A surface crowded with charge is a hard place to build an interface, because charged side chains are already comfortable in water. This site on a DnaK suppressor protein-like N-terminal domain-containing protein is helical and rich in glutamate, with a few arginines and some aliphatic side chains mixed in. A binder has to find a grip there without burying charges that have no partner.

The target sequence is: MTDQFKQLLDRRDELLKRLKAIRADLAGGLAADSEEQAIQLENLEVLQEIQRLAEKELRSIEEELAGTGE

The starting design, a 77-residue minibinder with three helices, is: NDADVLSVFKLIPDIGLNRVKRMRAAAGGGTSEAAIINAAIKVVKKLMKLLAKHFPDVPPEELEKHEKETIEEIKAQ

In silico complex, binder last:
């Protein structure tokens, strides 16, 4: 078995863990304070970009795993 | 891997600088420049903590370097 296959599995597990943490933050809701709420909306933009990148890479990894026939 | 964090590092300065531009436009001369800059710095520091939470493998000194560079960009406005 190749080191590339193991690296793909390890990366997949890492991305799933990141997505779990991101989804927990996205579910947290808005603070009552309007200043903190404005900051949380800007945080949302960052969280959504991190989520997008992780999901894109996860799809690429799953395609590589399927293509290797292992 | 950490290539993804570089993409997000570019987003944080843009958010901070856009916050300054919006606050200046909304203030109409009534809010001090120092207050506007400090508010944007507060946003950047919060976003850097959020980044650190989701990329725990990035060294703290790397995060601090990017934070300082971003704050200096905001102060140059």
């Amino acid at each position: 078995m190749t080191d590339q296959f193991k690296q793909l599995l390890d990366r997949r597990d890492e991305l799933l863990k990141r997505l779990k943490a991101i989804r927990a933050d996205l579910a947290g809701g808005l603070a009552a304070d309007s200043e903190e709420q404005a900051i949380q909306l800007e945080n949302l933009e960052v969280l959504q970009e991190i989520q997008r990148l992780a999901e894109k890479e996860l799809r690429s990894i799953e395609e590589e795993l399927a293509g290797t026939g292992e | 891997n950490d290539a993804d964090v570089l993409s997000v590092f570019k987003l944080i300065p843009d958010i901070g600088l856009n916050r300054v531009k919006r606050m200046r436009a909304a203030a109409g001369g009534g809010t001090s420049e120092a207050a506007i800059i400090n508010a944007a710095i507060k946003v950047v520091k919060k976003l850097m903590k959020l980044l650190a939470k989701h990329f725990p493998d990035v060294p703290p000194e790397e995060l601090e370097k990017h934070e300082k560079e971003t704050i200096e960009e905001i102060k140059a406005q």

Every structure and change in binding described here is a computer prediction, with no laboratory measurement behind it. Each mutant is made from the best design so far, the incumbent, and compared with it. Mutations always refer to the binder.

## Positions 54 and 55

The first mutant is p.His54Arg/p.Phe55Asp. The binder's His54, at the end of helix 2, rests against target Ala21, Ile22 and Leu47 and hydrogen-bonds to Asp25. Phe55, in the following loop, lies against target Arg18 and Ile50.

This mutant is predicted to bind far worse. It cannot be placed reliably on the target, so its contacts are unknown. Trading two rings for charges probably spoils a largely nonpolar fit, though neither mutation can be blamed alone.

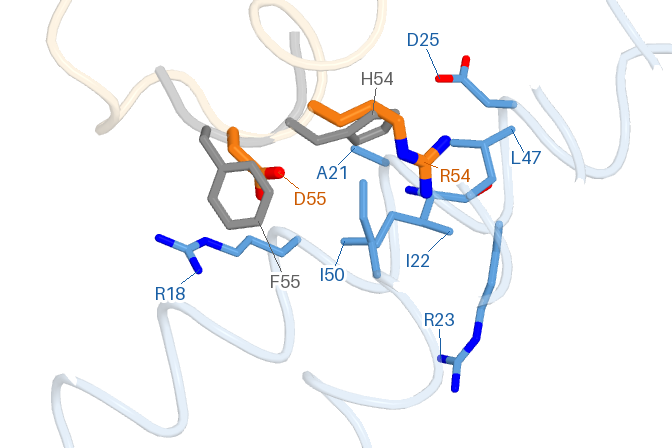
The p.His54Arg/p.Phe55Asp mutant laid onto the earlier pose, with old side chains gray, new ones orange and target residues, including Arg18, Ile22, Asp25 and Ile50, blue. The close-ups each come from a single predicted structure, whose polar contacts are dashed; some don't hold up in repeat predictions, and the text doesn't count them.

## Threonine at position 2

In the binder's N-terminal loop, p.Asp2Thr replaces an aspartate that has no lasting contact with the target.

The result is expected to be a weaker binder, and its placement is uncertain. No lost contact explains the decline.

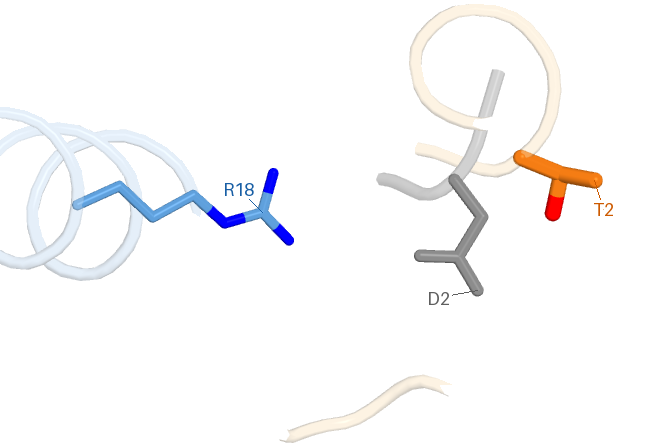
The p.Asp2Thr mutation, shown with target Arg18.

## Arginine at position 2

With p.Asp2Arg, the same unengaged aspartate gives way to a positive charge.

Predicted binding is worse, again without a dependable pose. Both replacements remove a negative charge, so a loose attraction to the target's arginines may be what is missing.

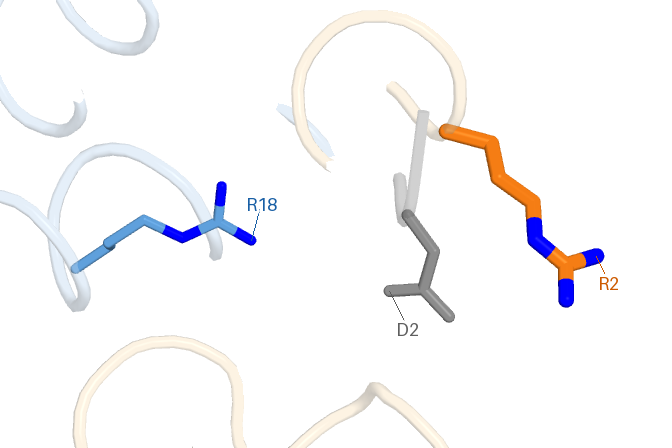
The p.Asp2Arg mutation, shown with target Arg18.

## Positions 33 and 55

The pair p.Glu33Lys/p.Phe55Asn changes a helix 2 glutamate with no regular target partner, along with the ring that meets target Arg18 and Ile50.

A much weaker binder is expected, and no trustworthy pose emerges. Both mutants that lose the ring at position 55 fare badly, which casts suspicion on that loss, but each carries another mutation.

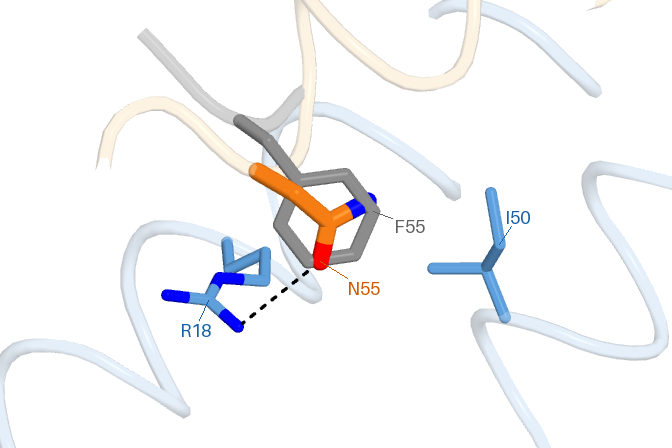
The p.Phe55Asn mutation beside target Arg18 and Ile50.

## Phenylalanine at position 15

On helix 1, p.Ile15Phe enlarges a side chain that leans on target Glu42 and Glu45.

Predicted binding is about the same, so the starting design remains the incumbent. The ring meets target Val46 instead, and binder Val43 reaches target Ile39. Meanwhile binder Leu11 loses target Val46 and binder Asp4 loses target Leu53, so gains and losses may simply cancel.

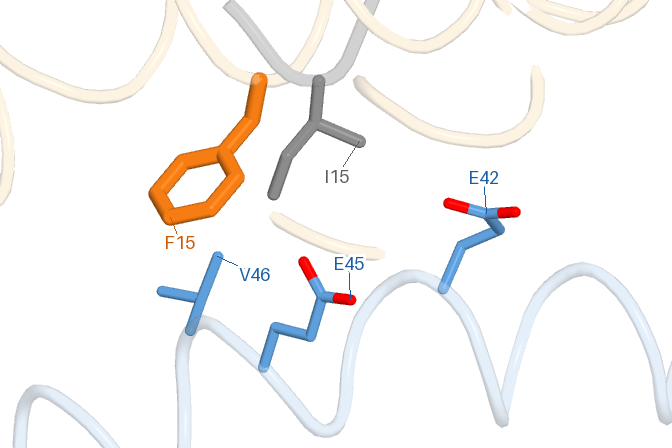
The p.Ile15Phe mutation among target Glu42, Glu45 and Val46.

## Isoleucine at position 7

The mutation p.Ser7Ile replaces a helix 1 serine that only grazes target Glu49 and Leu53.

This mutant is predicted to bind better and becomes the incumbent. Ile7 settles against target Leu53, probably shielding nonpolar surface from water in a way that a small, polar serine cannot.

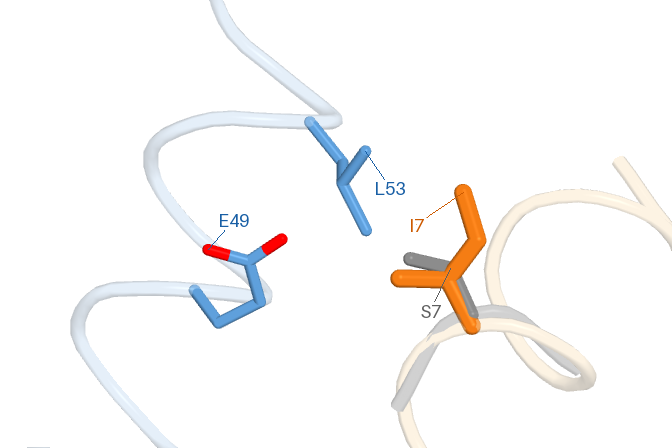
The p.Ser7Ile mutation beside target Glu49 and Leu53.

## Leucine at position 22

In the incumbent, Arg22 on helix 1 forms a salt bridge with target Glu42. The mutation p.Arg22Leu takes away its charge.

The mutant is expected to be a far weaker binder. Leu22 finds no stable partner, and contacts along helix 1 reshuffle, with binder Ile15 trading target Glu42 for Val46. The bridge likely helps hold this helix in position.

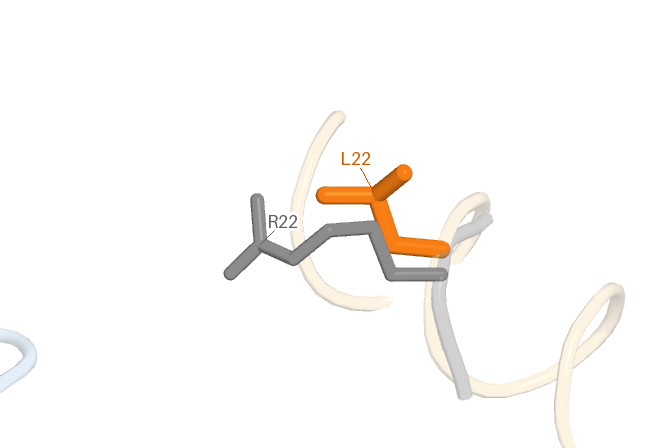
The p.Arg22Leu mutation, with the old binder laid onto the new pose and no target residue near enough to draw.

## Positions 50 and 69

Next comes p.Leu50Ile/p.Glu69Leu. Binder Leu50, on helix 2, touches target Asn43, Val46 and Leu47, while Glu69, on helix 3, has no consistent contact.

The pair is predicted to bind better, and both mutations are carried forward. Binder Ile50 keeps target Asn43 and Leu47 but not Val46, binder His54 loses target Leu47, and the new Leu69 stays unengaged. These contacts do not explain the gain, which could come from either mutation or both.

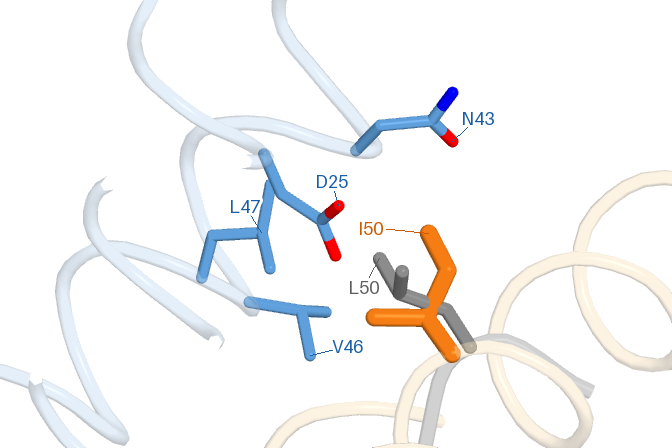
The p.Leu50Ile mutation with target Asp25, Asn43, Val46 and Leu47.

## Asparagine at position 11

The mutation p.Leu11Asn puts a polar amide on helix 1, where leucine lies across target Glu45, Val46 and Glu49.

Predicted binding is much worse. Asn11 holds none of these contacts, and binder Ile15 loses its own. New contacts elsewhere, including a salt bridge from binder Lys42 to target Glu35, do not compensate. Leucine probably suits this spot because glutamates have hydrocarbon stems, which can join a valine to form a greasy patch.

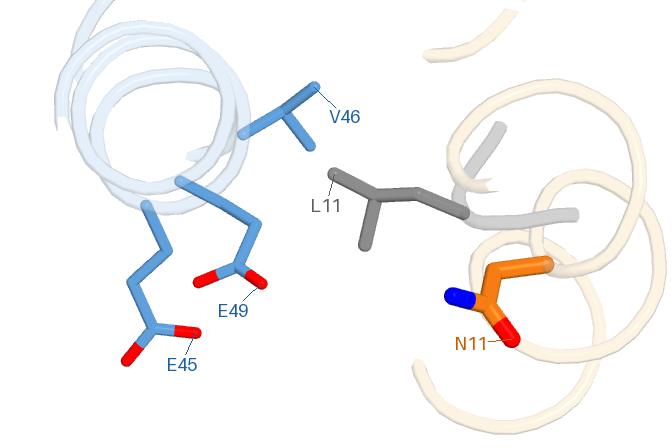
The p.Leu11Asn mutation facing target Glu45, Val46 and Glu49.

## Serine at position 7

With p.Ile7Ser, the isoleucine resting on target Leu53 reverts to serine.

The reversion is expected to be a weaker binder, so Ile7 stays. Ser7 does hydrogen-bond to target Glu49, and binder His54 gains target Ile50. A surface hydrogen bond must compete with water, however, and here it seems worth less than covering the target's leucine.

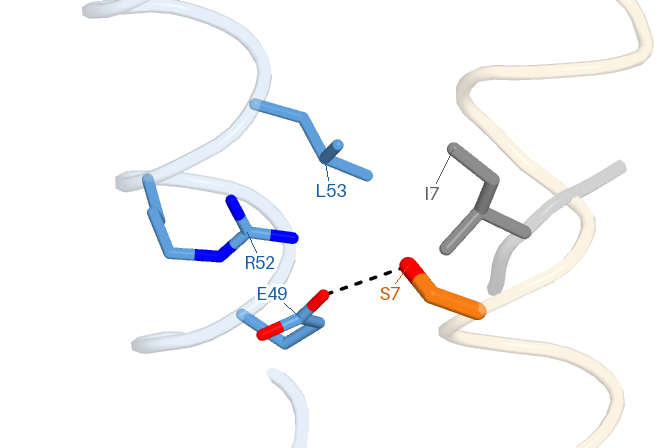
The p.Ile7Ser mutation with target Glu49, Arg52 and Leu53.

## Leucine at position 46

On helix 2, p.Lys46Leu replaces a lysine that sits against target Asn43.

This mutant is predicted to bind far worse. Leu46 merely brushes target Ile39 and Asn43, and the binder shifts, losing helix 1 contacts with target Glu45, Ile50 and Leu53. Lysine's reach and positive charge may both matter beside so acidic a helix.

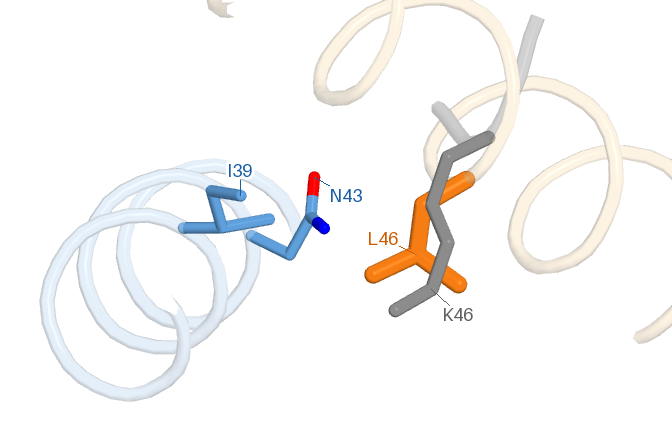
The p.Lys46Leu mutation near target Ile39 and Asn43.

## Asparagine at position 47

The binder's own Leu47, on helix 2, contacts target Val46. The mutation p.Leu47Asn makes it polar at a similar size.

A far weaker binder is expected. Asn47 still touches target Val46, so the contacts alone do not account for the drop. A plausible cost is stripping water from an amide and setting it against a side chain that offers no hydrogen bonds.

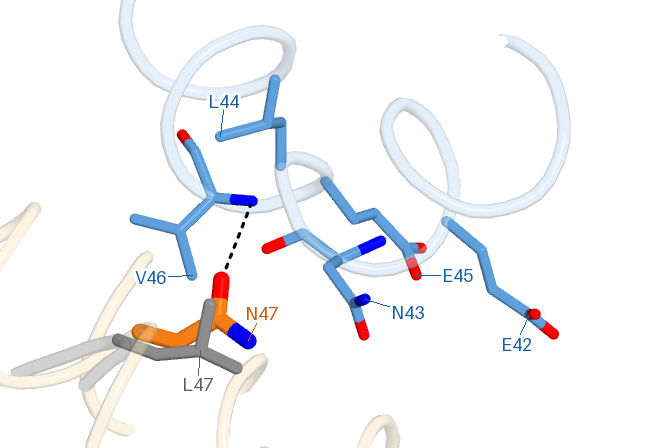
The p.Leu47Asn mutation alongside the target stretch from Glu42 to Val46.

## Asparagine at position 53

Late in helix 2, p.Lys53Asn replaces the lysine that forms a salt bridge with target Asp25.

Binding is predicted to be much worse. Asn53 makes no sustained contact, presumably because it lacks both the length and the charge to pair with the aspartate.

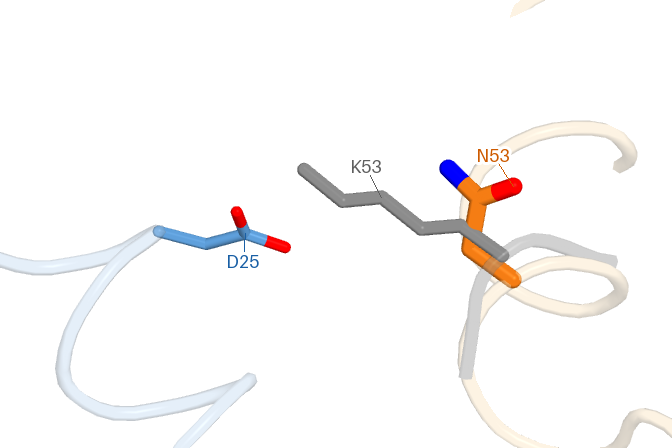
The p.Lys53Asn mutation opposite target Asp25.

## Aspartate at position 11

The mutation p.Leu11Asp brings a negative charge to the position where leucine covers target Glu45, Val46 and Glu49.

This too is predicted to bind far worse. Asp11 disengages, and binder Val8 and Ile15 lose their contacts, although binder Lys42 pairs with target Glu35. Repulsion from the glutamates may contribute, but neutral asparagine also fares badly, so the common cause is probably the missing hydrophobic side chain.

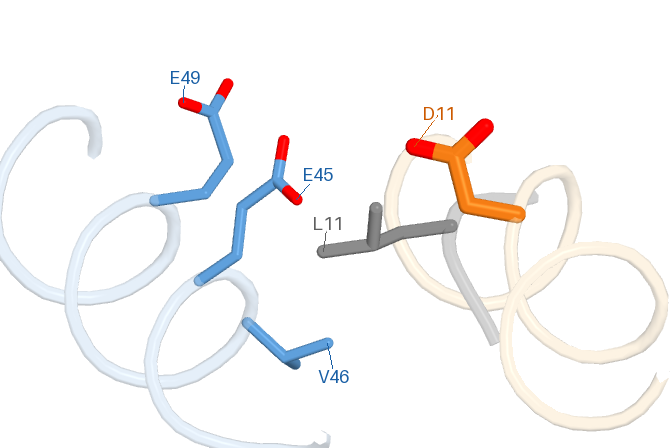
The p.Leu11Asp mutation facing target Glu45, Val46 and Glu49.

## Tyrosine at position 55

With p.Phe55Tyr, a hydroxyl is added to the loop ring that lies against target Arg18 and Ile50.

The mutant is expected to be a stronger binder and takes over as incumbent. Tyr55 keeps both partners. Binder Ile7 gains target Glu49 and binder His54 gains target Ile50, while binder Val43 eases away from target Glu42. No hydrogen bond from the hydroxyl is evident, so the benefit may come from subtly better seating.

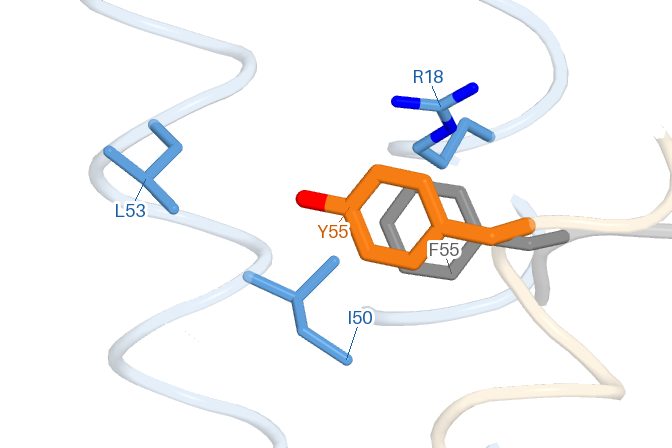
The p.Phe55Tyr mutation with target Arg18, Ile50 and Leu53.

## Arginine at position 75

On helix 3, p.Lys75Arg exchanges one positive side chain for another at a position with no persistent target contact.

Predicted binding is essentially unchanged, and the incumbent stays. Arg75 is also away from the target, which likely explains the indifference.

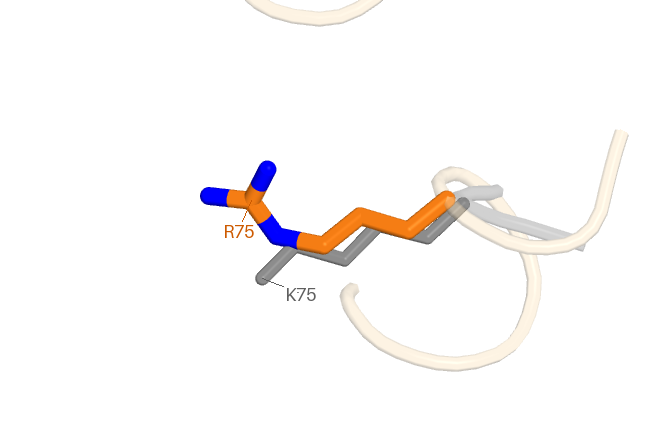
The p.Lys75Arg mutation, with no target residue near enough to draw.

## Alanine at position 16

The mutation p.Gly16Ala adds a methyl group to a helix 1 glycine that does not engage the target.

The mutant is expected to bind about as well as the incumbent and is not kept. Ala16 gains no partner. Alanine generally favors helices more than glycine does, but no benefit shows here.

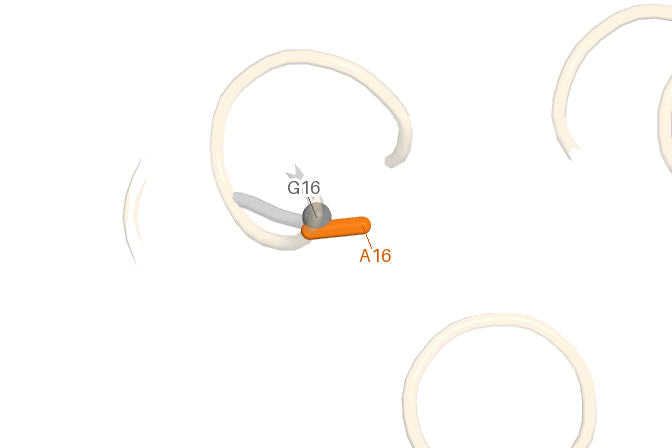
The p.Gly16Ala mutation, with no target residue within drawing range.

## Positions 2 and 47

The pair p.Asp2His/p.Leu47Phe alters two separate patches. In the current incumbent, Asp2 forms salt bridges with target Arg11 and Arg18 while lying near the like-charged Glu14. Binder Leu47 touches target Asn43 and Val46.

This mutant is predicted to bind much worse. His2 loses the bridges, and Phe47 retains only target Val46. Binder Asp4 picks up target Arg18, but binder Asn1 loses its backbone hydrogen bond to target Arg11. Lost charge pairing, an oversized ring or both could be responsible.

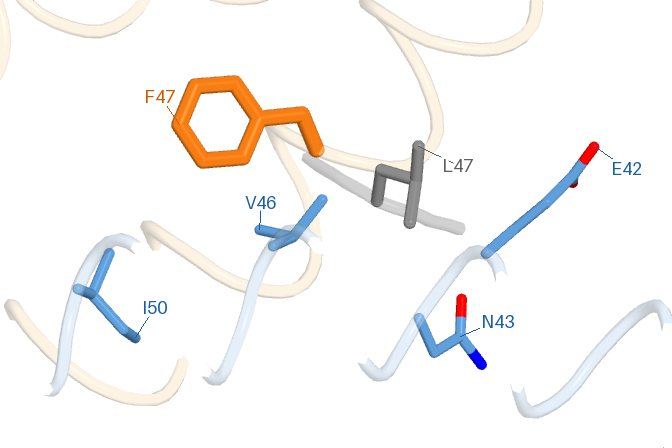
The p.Leu47Phe mutation among target Glu42, Asn43, Val46 and Ile50.

## Serine at position 43

On helix 2, p.Val43Ser replaces a valine in only glancing contact with target Glu42.

Predicted binding hardly moves, and the incumbent is retained. Ser43 hydrogen-bonds to target Glu42, while binder Lys46 and Leu47 reach target Ile39 and Glu42, respectively. The new bond may do little more than replace bonds to water.

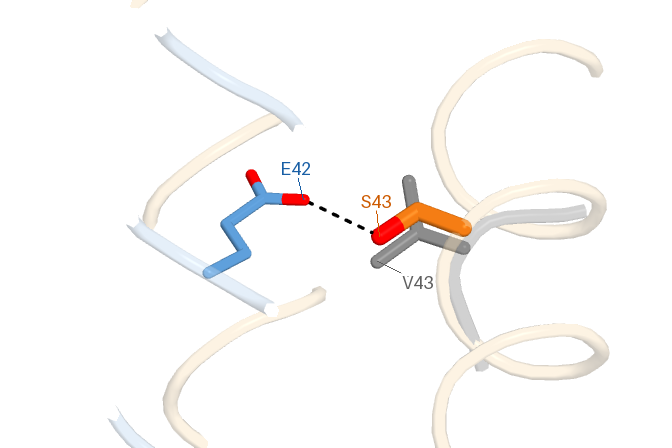
The p.Val43Ser mutation beside target Glu42.

## What this target wants

The best design carries p.Ser7Ile/p.Leu50Ile/p.Phe55Tyr/p.Glu69Leu. It is predicted to bind far better than the starting design, and its interface is modelled with confidence.

Its sequence is: NDADVLIVFKLIPDIGLNRVKRMRAAAGGGTSEAAIINAAIKVVKKLMKILAKHYPDVPPEELEKHEKLTIEEIKAQ

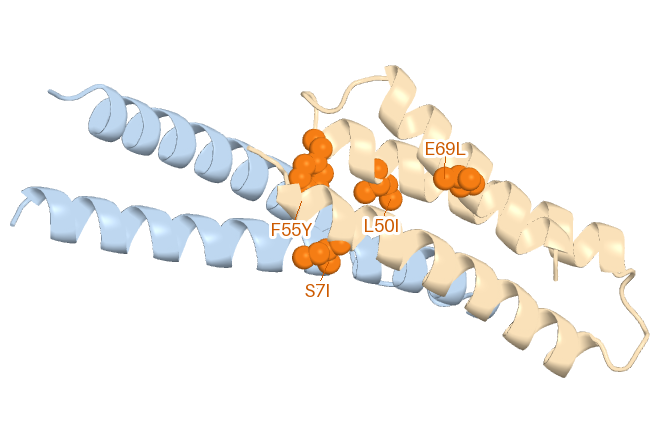
The whole final complex, with the target pale blue, the binder pale orange and the side chains that differ from the start as orange spheres.

The predictions favor a hydrophobic center, despite the target's charge. Binder Ile7, Val8, Leu11 and Leu47 cover target Val46, Ile50 and Leu53 and the neighboring glutamates. The evidence is clearest for isoleucine at binder position 7 and leucine at 11 and 47. Position 15 accepts isoleucine or phenylalanine, while isoleucine at 50 is supported only together with leucine at 69.

They also favor an aromatic ring at binder position 55, preferably tyrosine, against target Arg18 and Ile50. Its neighbor His54 reaches target Ala21, Ile22 and Asp25, although it is never tested alone.

Around this center, the predictions prefer long, positive side chains: binder Arg22 for target Glu42, binder Lys53 for target Asp25, and binder Lys46 beside target Asn43. Binder position 2 does best with aspartate, which ends up paired with target Arg11 and Arg18.

The changes to avoid are polar residues in the hydrophobic center, neutral replacements for those charged residues and, less certainly, loss of the rings at 54 and 55. An added surface hydrogen bond or a conservative swap away from the interface brings no predicted gain in these mutants.